Q: The target is a KTSC domain-containing protein from Bacillota: MNIVHLEPEEFVNQAFKTSSKITSRIYIVDGKAAVMVYLCQDKNNLYYMDRAQTTKEKQYEIDHMDFYELHAQLYRKIALDQKMREHIN

The starting nanobody, numbered sequentially like the target, is: QVQLVETGGGLVQAGGSLRLSCAASGNISSIDIMGWFRQAPGKQRELVAAIFSDGYTDYADSVKGRFTISRDNTKGSVYLQMNSLKPEDTAVYYCAALASVGEDRYRDYWGRGTQVTVSS

Computed backbone of the complex, before any changes:
Amino acid sequence: MNIVHLEPEEFVNQAFKTSSKITSRIYIVDGKAAVMVYLCQDKNNLYYMDRAQTTKEKQYEIDHMDFYELHAQLYRKIALDQKMREHIN
Amino acid sequence: QVQLVETGGGLVQAGGSLRLSCAASGNISSIDIMGWFRQAPGKQRELVAAIFSDGYTDYADSVKGRFTISRDNTKGSVYLQMNSLKPEDTAVYYCAALASVGEDRYRDYWGRGTQVTVSS
């Protein structure tokens, strides 16, 4: 299953288009930054969007992270969680 | 089942304001996300604003700073405050919801729409 990052507007459109369950997870990035991730899926793809979990200050910390490093970490965490769920189930 | 009914549309001059309301009925506890979409003649339906169950809100770029989505969690109602209206905002506005219909199965529900017309 492919993991696809979407901007928030794209994510909402995708969720309505596929009538998909929206779930959420919180990931700790770089050992300290809490990132809220919303997920939805179709047959082939798991879509996600991200935001800071709590305050405007924590959003500022995420906004100043390297975009590619942030999403590389999120991708690995989401992929690991997906494999764990498939194995157990 | 979820039923959605929009109210508050109408004719307004550019620069004016309107407040749309969406009343949800039926199994409202199953609703995960609600939002407003709009469709102008000859155009594709587009997202205007969405509000998640945890209160997170998202807006189309074209309406940021002018429109505000809000929700009454106890009534399952959602609102769209539209300020500084432009002729380009003229469209039929639809309330929409994603809701569980059992286990991990979801369905989108749509209102019939309310016309908003902004004259110059």

A: All structures and binding outcomes here are computed rather than measured.

Q: What happens if the binder takes I to Y at position 33 and Y to W at position 106?

A: Predicted affinity is far lower, and the mutant has no reliable placement on the target. I33 in CDR1 originally sits against target V12, F16 and I22, while Y106 in CDR3 lies along target S20 and K21. A ring at 33 may crowd that hydrophobic patch, though either mutation could be responsible.

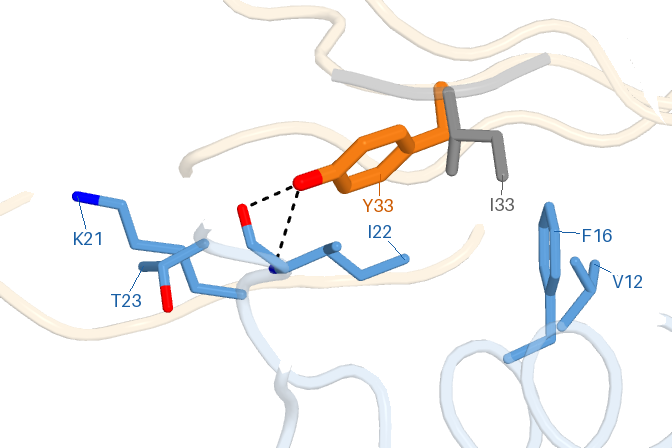
I to Y at position 33 near target V12, F16 and I22, with the old side chain gray, the new one orange and target residues blue. Throughout, dashed lines are the polar contacts of just the one model drawn; the text follows the consensus of the predictions, so the two can differ.

Q: What about I to V at position 33 with Y to D at position 106?

A: Computed binding is essentially unchanged, so the start remains the baseline. The shorter V33 loses target V12 but keeps F16 and I22. D106 still meets target S20 and K21 and adds a backbone hydrogen bond with S19. Target K21 trades its salt bridge with binder D104 for one with D32.

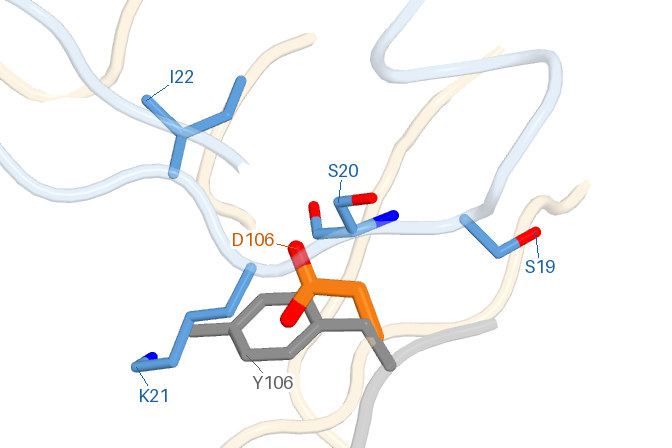
Y to D at position 106, beside target S19, S20 and K21.

Q: And Y to K at position 59 with L to Y at position 98?

A: This is a much poorer predicted binder, with no dependable docked structure. Y59 in CDR2 only grazes target E9 in the baseline, whereas L98 in CDR3 nestles among target A15, F16, S19 and I22. A rigid tyrosine may fit poorly there.

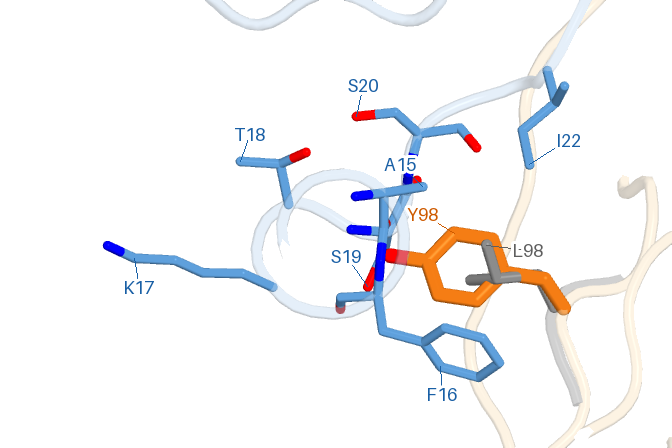
L to Y at position 98, overlaid on the baseline pose near target A15, F16, S19 and I22.

Q: How does I to W at position 33 fare with A to F at position 96?

A: Computed binding goes down sharply, and no convincing complex emerges. Both original side chains touch target F16, so large rings probably compete for limited space around it.

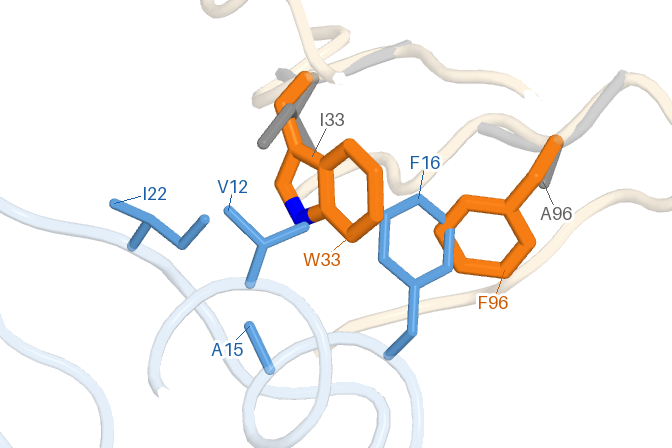
I to W at position 33 and A to F at position 96, overlaid on the baseline pose near target V12, F16 and I22.

Q: What comes of I to T at position 33 and Y to F at position 106?

A: Predicted affinity is higher, and this mutant becomes the baseline. T33, branched like isoleucine but smaller, keeps target F16 and I22 and lets go of V12. F106 retains target S20 and K21 without a hydroxyl. Salt bridges from binder D54 to target R51 and binder D104 to target K21 disappear, so the contacts do not explain the gain.

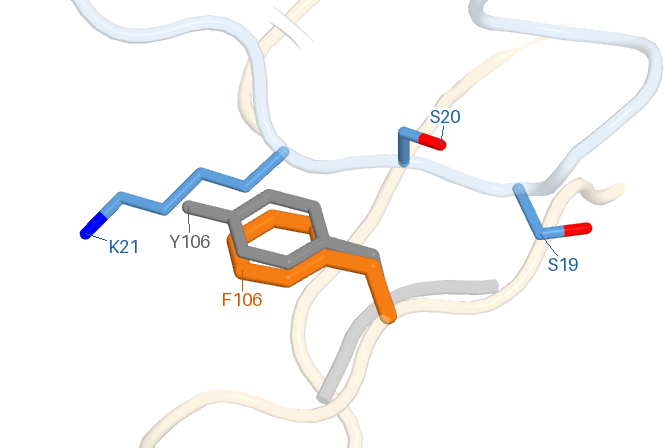
Y to F at position 106, beside target S19, S20 and K21.

Q: Then D to L at position 58 with D to N at position 108?

A: The pair is computed to be favorable and is carried into a new baseline. In CDR2, D58 touches target P8, while L58 also reaches V12 and M49, a nonpolar surface suited to leucine. In CDR3, N108 keeps the hydrogen bond to target S19, adds another through its own backbone, and bonds to the backbone of target F16. Its amide can donate hydrogen bonds that aspartate cannot. Either mutation or both may supply the gain.

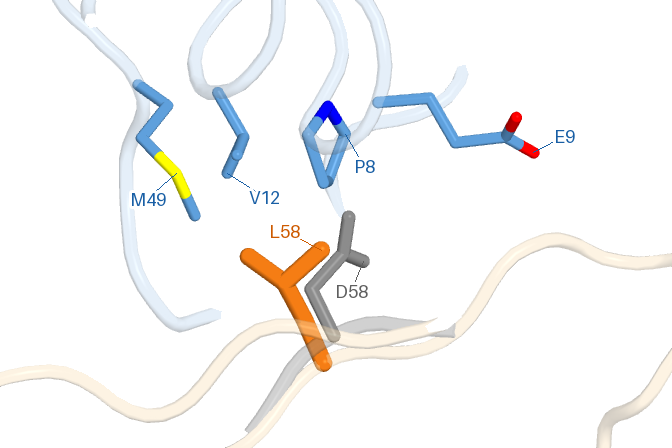
D to L at position 58, near target P8, V12 and M49.

Q: What do A to M at position 97 and L to Y at position 98 do?

A: They are expected to reduce affinity greatly. Residue 97 hardly reaches target F16 in either form. Y98 gives up leucine's contacts with target A15 and F16, lying along S19, S20 and K21 and hydrogen bonding to the S19 backbone. Binder L58 also loses target V12. The new polar contact apparently cannot replace the hydrophobic fit.

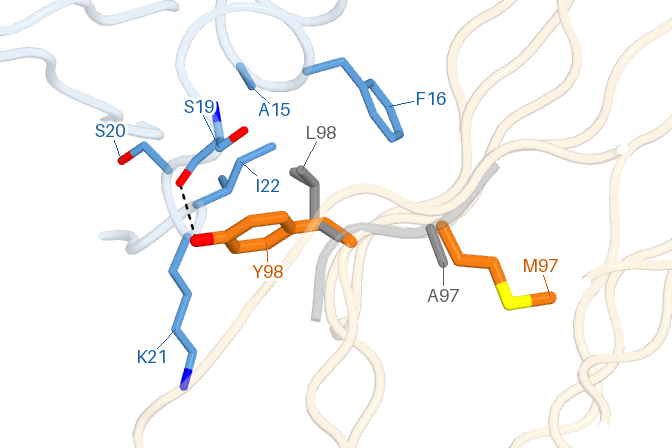
L to Y at position 98 and A to M at position 97, near target A15, F16 and S19 to I22.

Q: And D to Y at position 54 with A to P at position 96?

A: Computed binding drops steeply. D54 in CDR2 rests against target Y38 and hydrogen bonds to it, but Y54 does neither and merely brushes target S24. P96 still touches target F16, although proline could strain the start of CDR3.

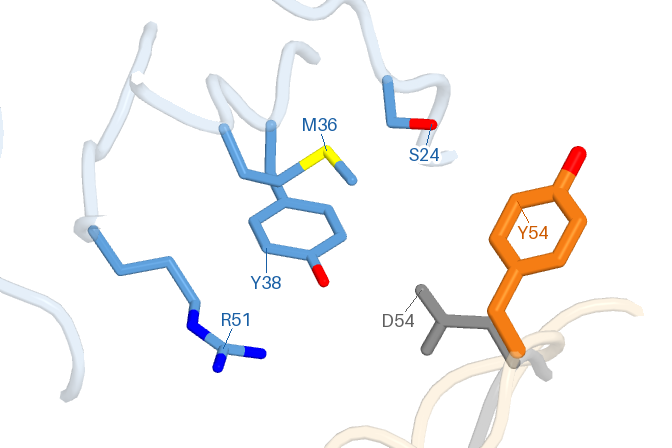
D to Y at position 54, near target S24, Y38 and R51.

Q: What about T to K at position 33 with N to L at position 108?

A: The mutant is a far poorer predicted binder and cannot be placed reliably. Lysine would put a long, charged side chain where T33 meets the nonpolar target F16 and I22. Leucine cannot make N108's side-chain hydrogen bonds to target F16 and S19.

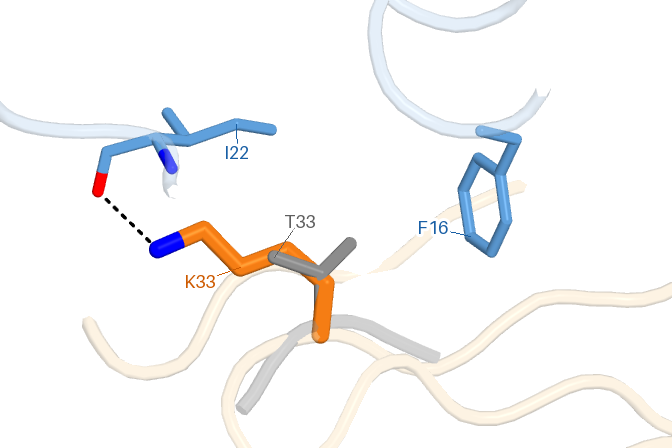
T to K at position 33, beside target F16 and I22.

Q: Suppose N to L at position 108 comes with A to L at position 50?

A: Predicted affinity is again much lower, with no trustworthy binding geometry. A50 in CDR2 sits against target V12 and may have little room to grow. Both mutants with L108 fare badly, which casts suspicion on losing the amide without isolating it.

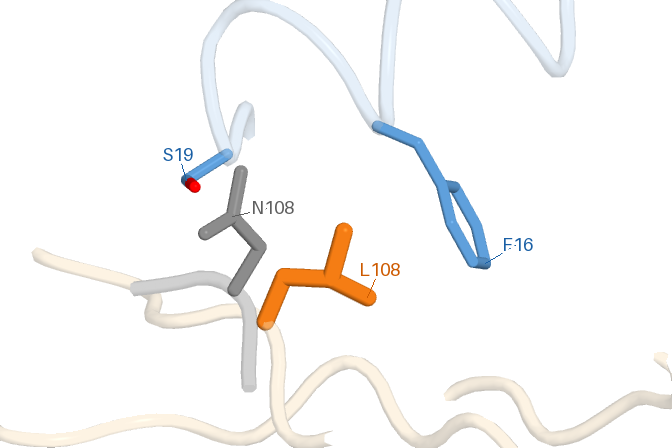
N to L at position 108, beside target F16 and S19.

Q: How about D to S at position 54 and N to E at position 108?

A: Together they are computed to be unfavorable. S54 preserves the hydrogen bond to target Y38 but loses the close packing. E108 only skims target F16, K17 and S19, and N108's hydrogen bonds are gone. Being polar seems insufficient at 108, where length and a donor group may matter.

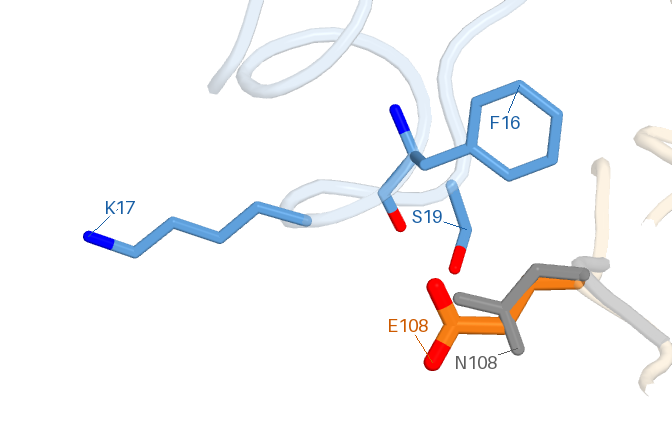
N to E at position 108, near target F16, K17 and S19.

Q: What follows from L to F at position 58 with L to V at position 98?

A: Predicted affinity stays about level, and the baseline stands. F58 keeps target P8 and V12, exchanging M49 for E9. V98 loses target A15 but holds F16 and S19. Both sites remain hydrophobic, which may be why the pair is tolerated.

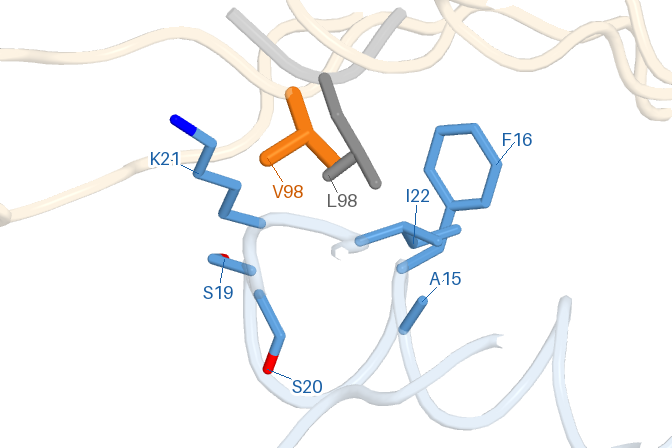
L to V at position 98, near target A15, F16 and S19.

Q: And F to T at position 106 with R to H at position 107?

A: The pair is computed to be roughly neutral and is not kept. F106 touches only target K21 in this baseline, while T106 spans S19, S20 and K21. Residue 107 stays at the fringe of target S19 either way. This stretch of CDR3 seems not to need a ring at 106.

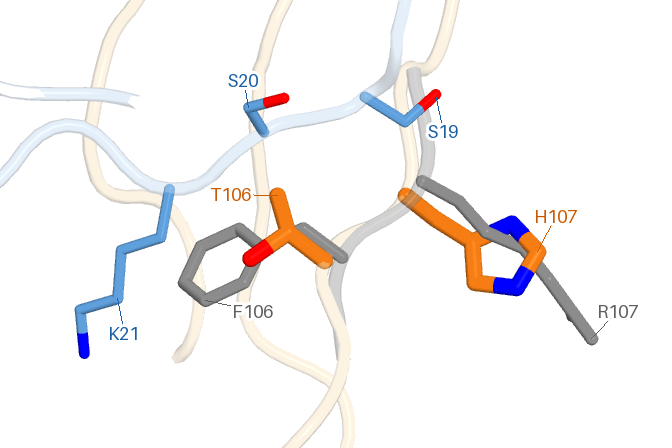
F to T at position 106 and R to H at position 107, beside target S19, S20 and K21.

Q: What about F to Y at position 52 and Y to R at position 56?

A: Computed binding falls a long way, leaving the complex unresolved. These CDR2 rings cover a broad target surface: F52 meets F11, V12, I22, Y38 and M49, and Y56 meets Y38, M49 and R51. A hydroxyl at 52 may be costly to bury, and arginine at 56 could repel target R51.

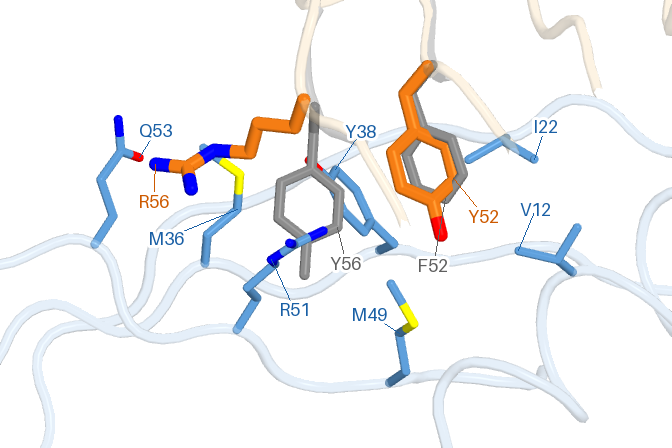
F to Y at position 52 and Y to R at position 56, near target V12, I22, Y38, M49 and R51.

Q: How does Y to L at position 56 do with F to D at position 106?

A: It makes a poorer predicted binder. L56 retains target Y38 and R51 but loses M49, and binder L58 loses target V12. D106 keeps target K21, adding S20 and a hydrogen bond to the K21 backbone. Since D106 appeared earlier in a neutral mutant, the missing ring at 56 is the likelier cause.

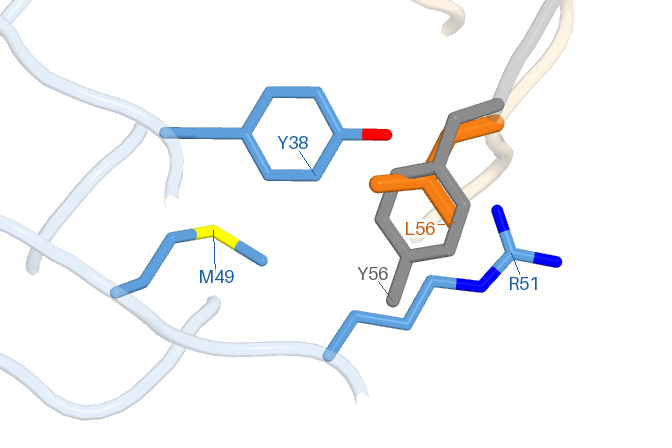
Y to L at position 56, beside target Y38, M49 and R51.

Q: And F to V at position 52 with Y to N at position 56?

A: These mutations are expected to reduce affinity substantially. Of F52's partners, V52 keeps only target Y38. N56 hydrogen bonds to Y38 and touches target R51 but loses M49. The smaller side chains probably leave too much hydrophobic surface uncovered.

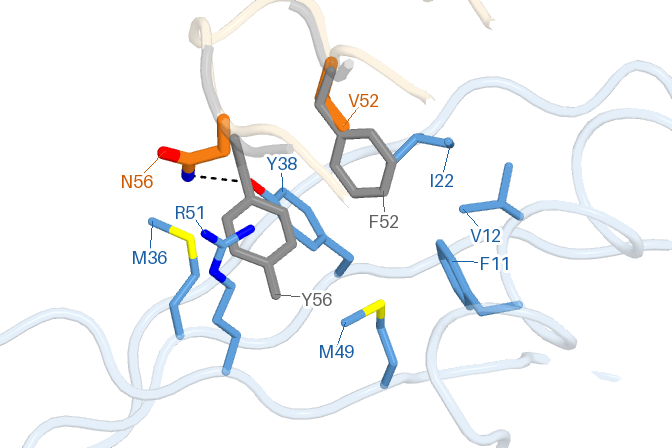
F to V at position 52 and Y to N at position 56, near target F11, V12, Y38, M49 and R51.

Q: What happens with Y to G at position 56 and L to R at position 98?

A: Predicted affinity is far lower. G56 abandons target M49 and R51 and scarcely reaches Y38, while binder F52 and L58 also lose M49. R98 hydrogen bonds to the target backbone at A15, T18 and S20 and touches A15, F16 and I22. Those bonds apparently do not offset the thinner CDR2 packing, though burying arginine may carry its own cost.

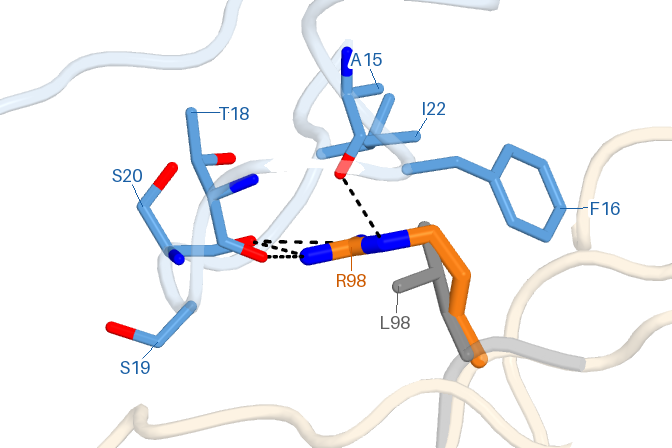
L to R at position 98, near target A15, F16, T18, S20 and I22.

Q: What about D to E at position 32 with F to Y at position 106?

A: Computed binding hardly moves, so the baseline stays. Residue 32 in CDR1 remains peripheral, grazing target K21 and losing a faint contact with I22. Y106 keeps target K21 and adds S20, again suggesting a permissive site.

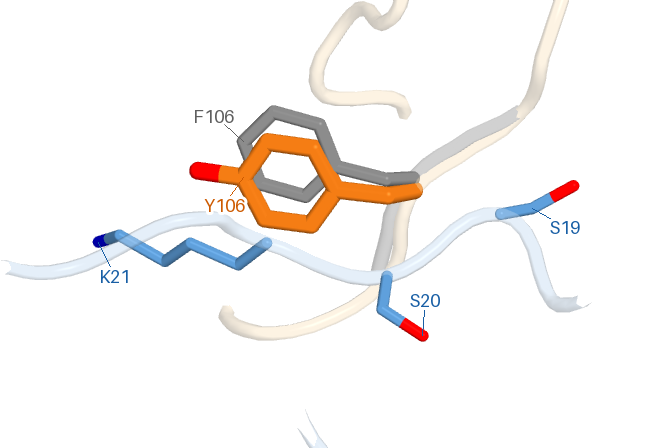
F to Y at position 106, beside target S19, S20 and K21.

Q: Which design is best overall?

A: The baseline carrying T33, L58, F106 and N108 is a far better predicted binder than the start, with moderate confidence in its modelled interface.

Its sequence is: QVQLVETGGGLVQAGGSLRLSCAASGNISSIDTMGWFRQAPGKQRELVAAIFSDGYTLYADSVKGRFTISRDNTKGSVYLQMNSLKPEDTAVYYCAALASVGEDRFRNYWGRGTQVTVSS

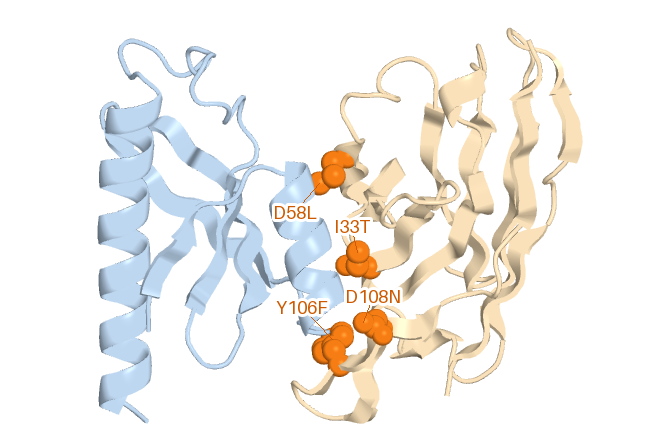
The final complex, with the target pale blue, the binder pale orange and the side chains that differ from the start as orange spheres.

Q: What does this target want from a binder?

A: The predictions favor hydrophobic coverage of the target's helix and neighboring strands. That means aromatic binder F52 and Y56 over target Y38 and M49, leucine or phenylalanine at 58 against target P8 and V12, and leucine or valine at 98 against target F16. Binder framework residues F37 and L47 also cover F16 and V12, respectively.

They favor compact side chains at binder positions 33, 50 and 96, with hydrogen bonds from binder D54 to target Y38 and from binder N108 to target F16 and S19. Position 106 accepts varied chemistry.

Every mutation comes paired, so individual effects remain inferences. The patterns to avoid are added bulk around target V12 and F16, long charged side chains on the hydrophobic patch, loss of the CDR2 rings, and leucine or glutamate in place of the amide at 108.